A tryptophan on one strand of the target, a DUF3168 domain-containing protein from Sphingomonas, meets aromatic side chains from every CDR loop of the starting nanobody. The site also includes a second tryptophan, arginines, an isoleucine and a loop of glycines and alanines.

Target: MTAREALRAGLMAALRPALTPLGVALFDAVPVRASVPQAVLGEPSDSDWGAAGIEGRELRVVLTLTDEGEQPRRLRTCVQAAEAVGLADVLADGWRVAALSVTATRMGKTGARWTASVEWRVRLWRAGQ

Starting nanobody: QVQLVESGGGLVQAGGSLRLSCAASGITSSVDFNGWYRQAPGKERELVAGIDWSHSFRYYADSVKGRFTISRDNAKNTVYLQMNSLKPEDTAVYYCAAFEFSPKFDIYWGQGTQVTVSS

A model of the two together, with the target as the first chain:
Amino acid sequence: MTAREALRAGLMAALRPALTPLGVALFDAVPVRASVPQAVLGEPSDSDWGAAGIEGRELRVVLTLTDEGEQPRRLRTCVQAAEAVGLADVLADGWRVAALSVTATRMGKTGARWTASVEWRVRLWRAGQ
Amino acid sequence: QVQLVESGGGLVQAGGSLRLSCAASGITSSVDFNGWYRQAPGKERELVAGIDWSHSFRYYADSVKGRFTISRDNAKNTVYLQMNSLKPEDTAVYYCAAFEFSPKFDIYWGQGTQVTVSS
């Protein structure tokens, strides 16, 4: 299992209990039709971060949240819940979390639609693969 | 910033034991992982054992499993490698390493200690 696959699974597992009680429809692929508020976890990008026999990947991944209404109050609550998630120390296939941080949060409106994004930087590592 | 000093190497007969020590100085609480590496003449340096700060994860190369044990005394900032049932193929310079994963990935190396296993 790749670091990208392990991170996607780990973040979905962390986001689901944080967002589902708020009525958020959470997806890991862009849905054809979905109610609001909705959140889509994008495809992680990654780069080499390891050395000296330690397999390491640095990843960036964005959660995109969408809601409607005159005020983005509900969307702000969802964004704050997403920003607060943590990862388990060990993800699938022995990938260990060395770092997790929110690097950017953005919000904007186009027409009647409010959109926010939360971006994480994550560093994963394994020894002995 | 982090300085590592190995000790405990030497000459030992096959089947014998040695305990290597790696004392850290200048260290901050930011070290996330410690490793013992070895390099035999004409070979690349290889990771033989590793331990994380919490002791929840330990790694051993297949060639040393069941014979070598890594441990860490956090109060003394010292990492140990207990080497039992030594074989001539364990002959190498042994290096300890300290890894800081944040804010950038850094590796600090000791000077090395020679281990020689005679038949």

Every structure and binding change here is computed by a predictive model, not measured. Numbering is sequential along each chain, with no antibody scheme.

At the start, binder F33, F57 and F101 gather around target W125. Binder F101 and F105 rest against target W49, while binder Y37, I107 and W109 meet the target loop at A51 and A52.

Q: What comes of S29D in CDR1 together with F99I and F105M in CDR3?

A: The variant is predicted to bind better and becomes the running best. Binder M105 keeps the phenylalanine's contacts with target W49 and G50 and adds A51 and I54, perhaps because a flexible chain follows this surface more closely. Binder residue 99 still touches target I54, and residue 29 has no lasting contact. No single substitution can take the credit.

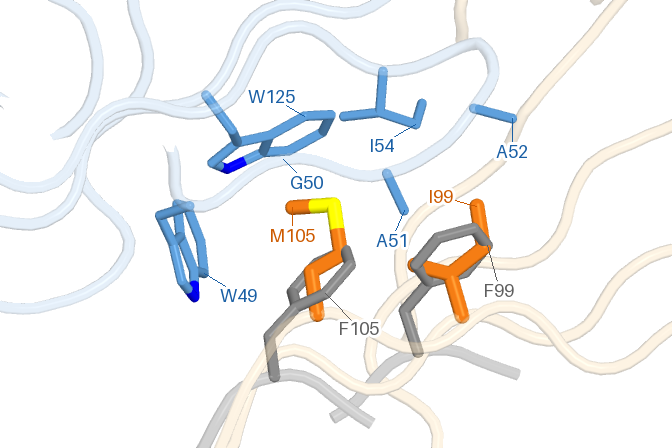
F105M and F99I near target W49, G50, A51 and I54, with old side chains gray, new ones orange and target residues blue. Only one of the repeated predictions is pictured each time, with dashes for its possible hydrogen bonds; the text counts only contacts that most of the models share.

Q: How does F57Q in CDR2 fare alongside P103D in CDR3?

A: The pair is predicted to be tolerated, without gain, and the running best stands. Binder D103 forms a salt bridge with target R123, while Q57 keeps target R96 but loses W125. These effects may cancel.

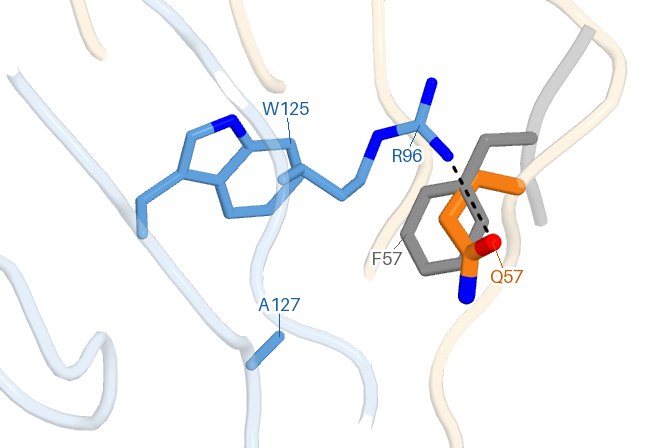
F57Q beside target R96, W125 and A127.

Q: And F57Y on its own?

A: This substitution is expected to enhance affinity and is carried forward. Tyrosine lies against target R96 and W125 just as phenylalanine does, so the contacts do not explain the gain. A more polar ring may suit the neighboring arginine.

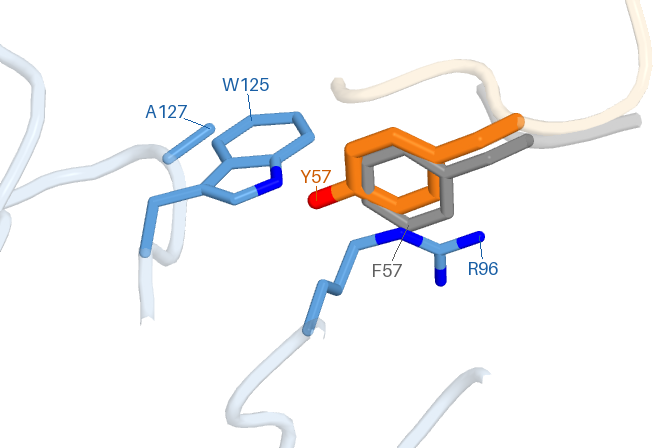
F57Y with target R96, W125 and A127.

Q: What does K104R do in CDR3?

A: Predicted binding is about the same, so lysine stays. Either positive side chain only grazes target W49 and R123.

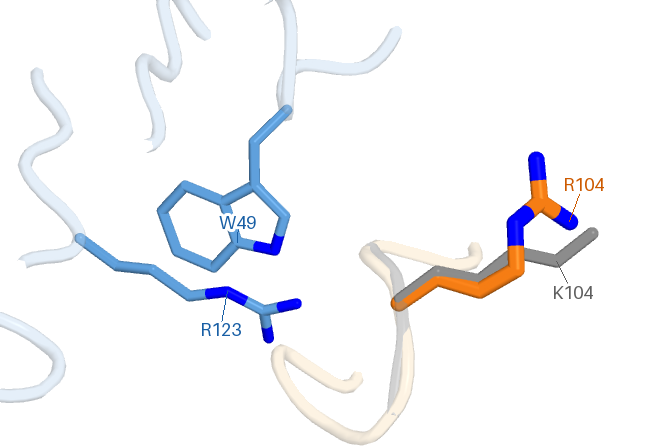
K104R near target W49 and R123.

Q: What if I107V shortens a CDR3 side chain?

A: It is predicted to be tolerated, but is not adopted. Isoleucine touches target A51 and A52, whereas valine reaches only A52. Binder W109 also settles against that alanine, possibly compensating.

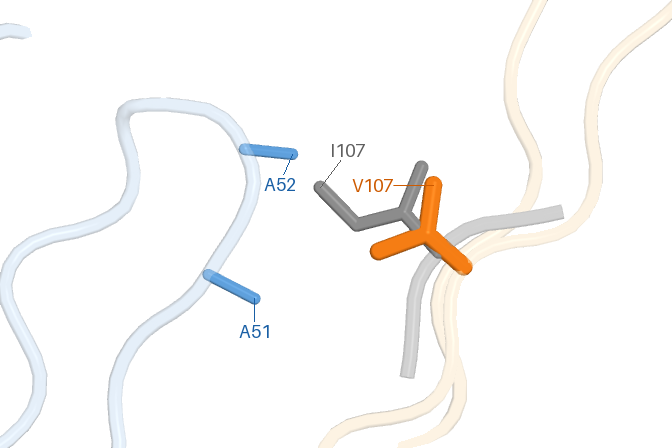
I107V next to target A51 and A52.

Q: How do H55N in CDR2 and S102G in CDR3 affect the design?

A: Together they are predicted to be advantageous, and both join the running best. Serine only brushes target R123, but glycine makes backbone hydrogen bonds to target W49 and R123, taking over from binder F101. The backbone bond of binder P103 moves from target R123 to W49. Glycine's conformational freedom plausibly allows this arrangement. Binder residue 55 has no stable contact before or after, though its contribution is not tested separately.

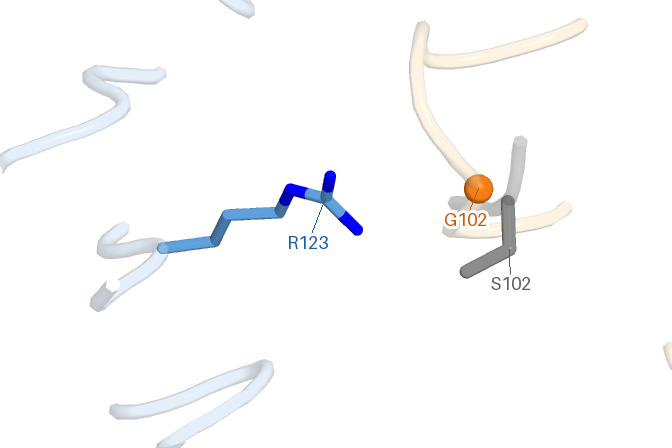
S102G beside target R123.

Q: What happens when Y57F and F101Y move a hydroxyl from CDR2 to CDR3?

A: The design is predicted to bind far worse and is set aside. Binder residue 101 keeps target W49 and A98 but loses W125, and binder I99 leaves target I54. Binder residue 57 keeps its partners, although reverting it undoes an earlier gain. The hydroxyl at 101 may fit poorly in its largely nonpolar surroundings.

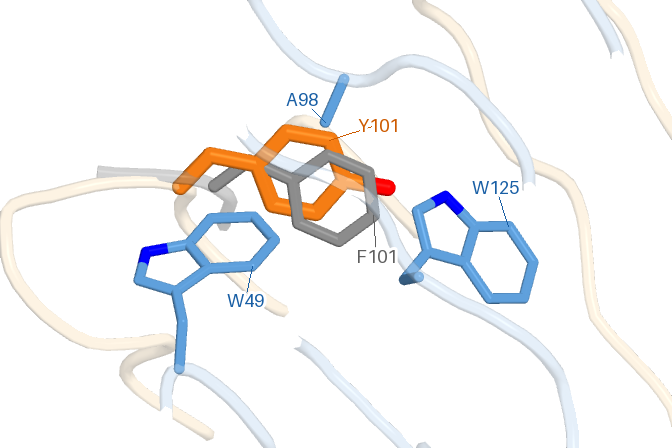
F101Y among target W49, A98 and W125.

Q: What about P103E with M105I, both in CDR3?

A: Expected affinity hardly moves, and neither is kept. Binder E103 retains the backbone bond to target W49 and adds salt bridges to R121 and R123, but the like charge of nearby target E58 may offset them. Binder I105 covers much the same patch as methionine, apart from target W125.

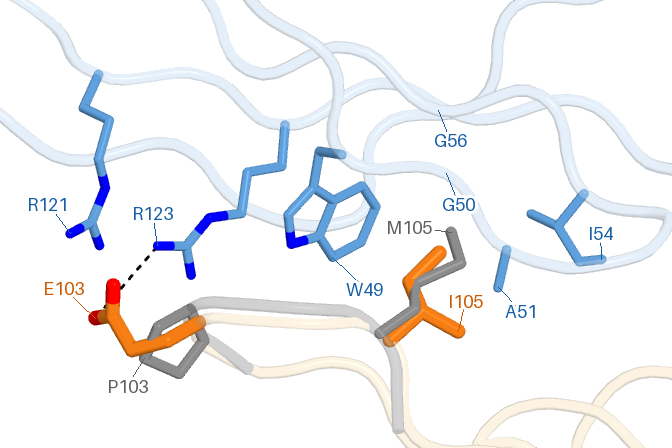
M105I and P103E with target W49, I54, R121 and R123.

Q: Where do D52N in CDR2 and I99M in CDR3 lead?

A: They are predicted to be strongly damaging, so the running best stays. Binder residue 52 trades a faint contact with target R96 for one with W125, and M99 touches target I54 as isoleucine does. Binder I107 loses target A51, but such modest changes leave the large drop unexplained.

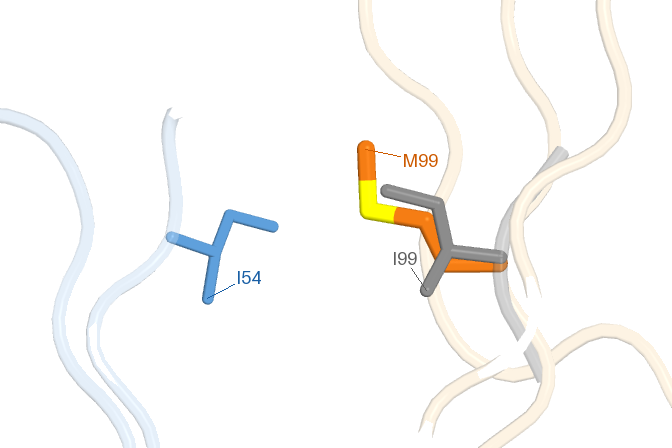
I99M against target I54.

Q: Suppose Y57F is paired with G102A?

A: This is expected to reduce affinity and is not retained. Binder A102 lacks glycine's backbone bonds to target W49 and R123, and its neighbors return to their earlier bonding pattern, suggesting that even a methyl group alters the loop. Binder F57 still meets target R96 and W125, but as the less favored ring it may share the blame.

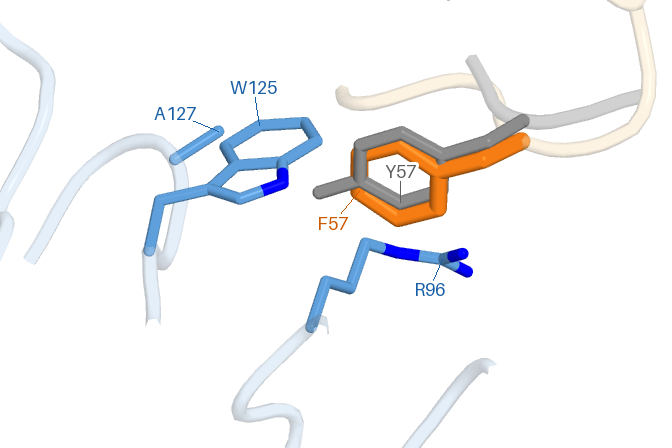
Y57F beside target R96, W125 and A127.

Q: How does CDR3 respond to P103M and I107T?

A: The combination is predicted to be tolerated, leaving the running best unchanged. Methionine preserves proline's backbone bond to target W49, an interaction that needs no particular side chain. The smaller, polar threonine only skims target A51, where isoleucine makes fuller contact.

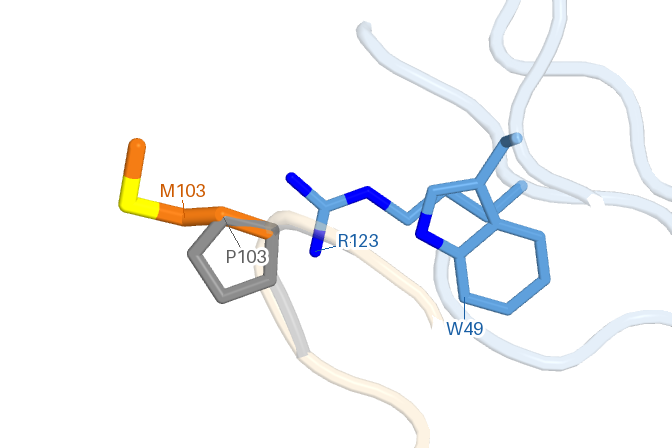
P103M near target W49 and R123.

Q: What does K104R do now that glycine occupies binder position 102?

A: Again no real change in binding is predicted, and lysine remains. Both residues are marginal to the interface, scarcely reaching target W49.

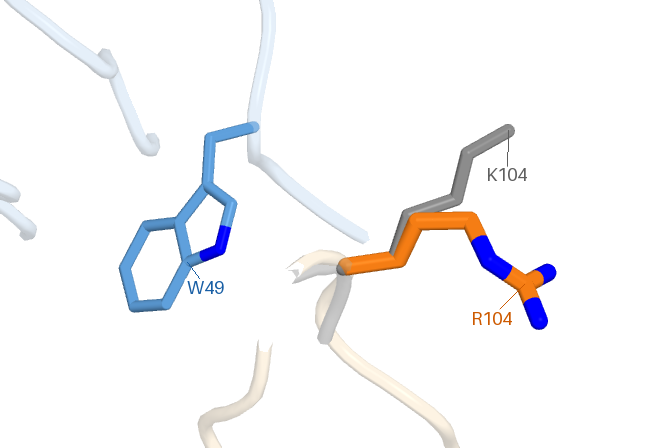
K104R alongside target W49.

Q: What follows from combining D52Q with I107V?

A: This trial is predicted to bind better, and both substitutions are kept. Where aspartate hardly reaches target R96, the longer, neutral glutamine lies against W125. Binder residue 107 shifts from target A51 to A52, joined by binder W109, while binder I99 loses target I54. Since I107V alone makes little difference in an earlier background, glutamine is the likelier contributor, perhaps through a reach that asparagine lacks.

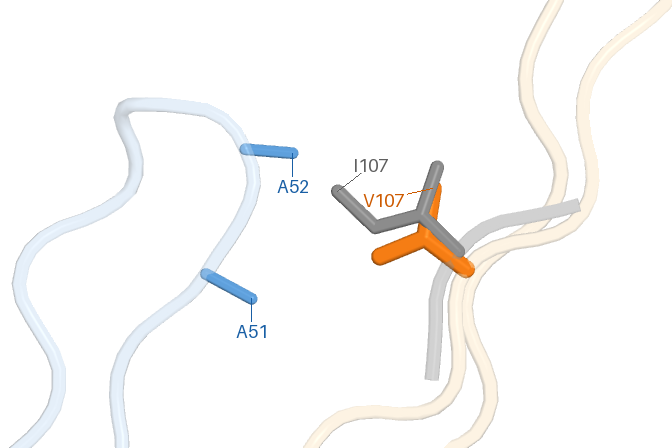
I107V by target A51 and A52.

Q: How do Y57W, F101M and P103Y work as a set?

A: They are predicted to be damaging and are dropped. Binder residue 57 still meets target R96 and W125, residue 101 still meets target W49, A98 and W125, and residue 103 keeps its backbone bond. With the partners unchanged, the contacts reveal neither cause nor culprit.

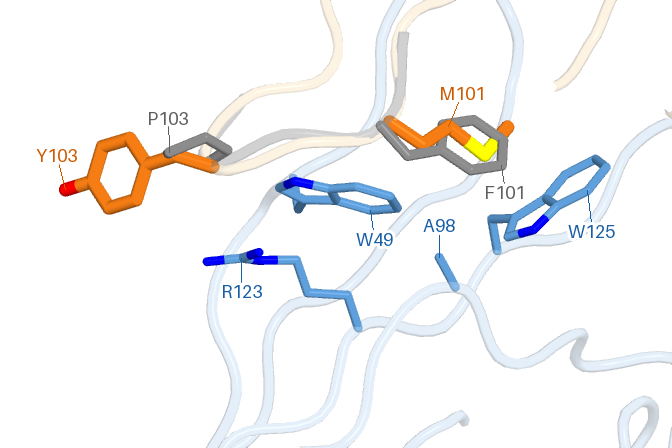
F101M and P103Y with target W49, A98, R123 and W125.

Q: What is the effect of G102A with K104Y?

A: The pair is expected to reduce affinity sharply, and the running best holds. Alanine again forfeits the backbone bonds to target W49 and R123, and binder F101 loses target A98. Binder Y104, like lysine, makes only glancing contact. Both trials containing G102A fare worse, which points to glycine's importance, though neither isolates it.

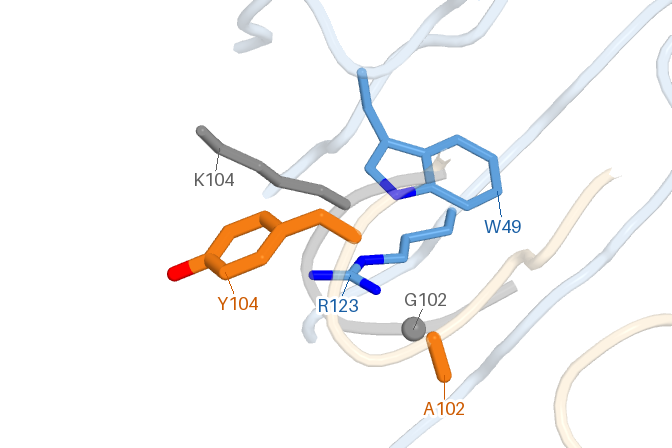
G102A and K104Y near target W49 and R123.

Q: What if P103G swaps rigid proline for flexible glycine?

A: The swap is predicted to be neutral, so proline stays. The backbone bond to target W49 persists, as it does with every replacement tried here.

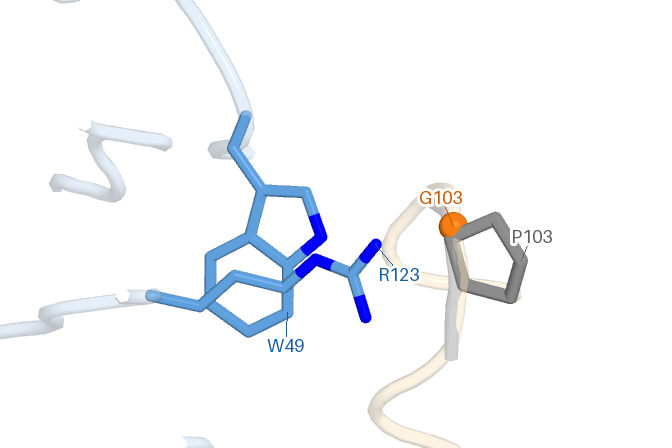
P103G beside target W49 and R123.

Q: How does Y57N combine with F101Y?

A: The variant is predicted to bind much worse and is discarded. Binder N57 leaves target R96 and W125 for a hydrogen bond to D89, and the nanobody shifts position. Binder Y101 keeps the phenylalanine's partners and hydrogen bonds to target W125, yet binder F33 loses target I54 and binder Y37 loses target A52. The new polar bonds apparently cannot replace the lost packing.

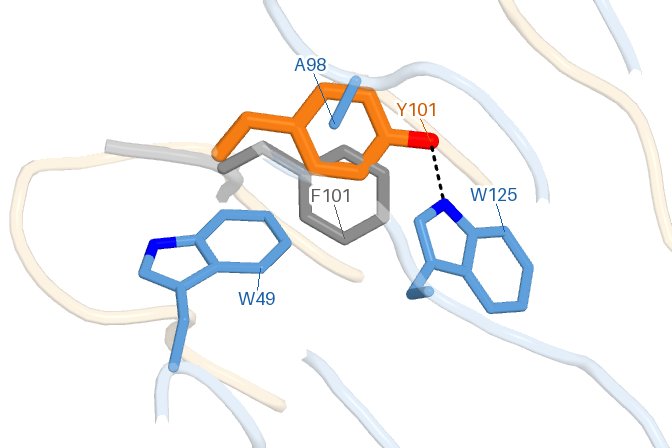
F101Y with target W49, A98 and W125.

The best design overall comes from the trial of D52Q with I107V, and also carries S29D, H55N, F57Y, F99I, S102G and F105M. It is predicted to bind far better than the start, with a confidently modelled interface.

Final nanobody: QVQLVESGGGLVQAGGSLRLSCAASGITDSVDFNGWYRQAPGKERELVAGIQWSNSYRYYADSVKGRFTISRDNAKNTVYLQMNSLKPEDTAVYYCAAIEFGPKMDVYWGQGTQVTVSS

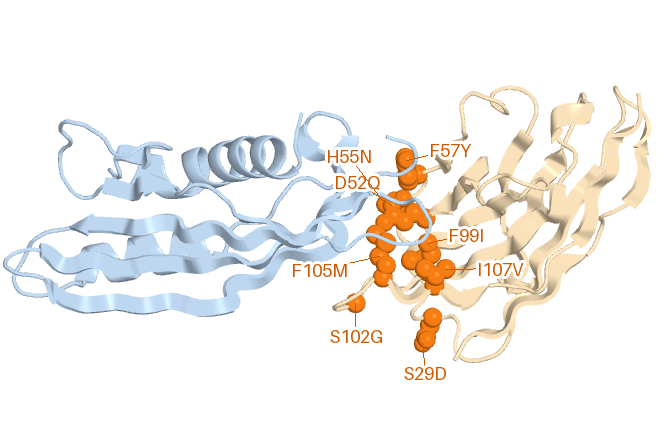
The final complex, with the target pale blue, the binder pale orange and side chains that differ from the start as orange spheres.

The predictions favor a binder that covers both target tryptophans with aromatic and other uncharged side chains. Binder F33, Q52, Y57 and F101 surround target W125, with tyrosine preferred at 57. Binder F101 and a flexible hydrophobe such as M105 cover target W49, while glycine at 102 offers its backbone to target W49 and R123. Binder Y37, V107 and W109 hold target A52, and binder Y59 meets target A127 and G128, although of these only position 107 is varied.

Binder position 103 accepts varied side chains, and designs that add salt bridges there show no net predicted gain. The predictions argue against replacing F101 or G102, against Y57N, and against D52N with I99M, bearing in mind that each of these warnings rests on substitutions made in combination.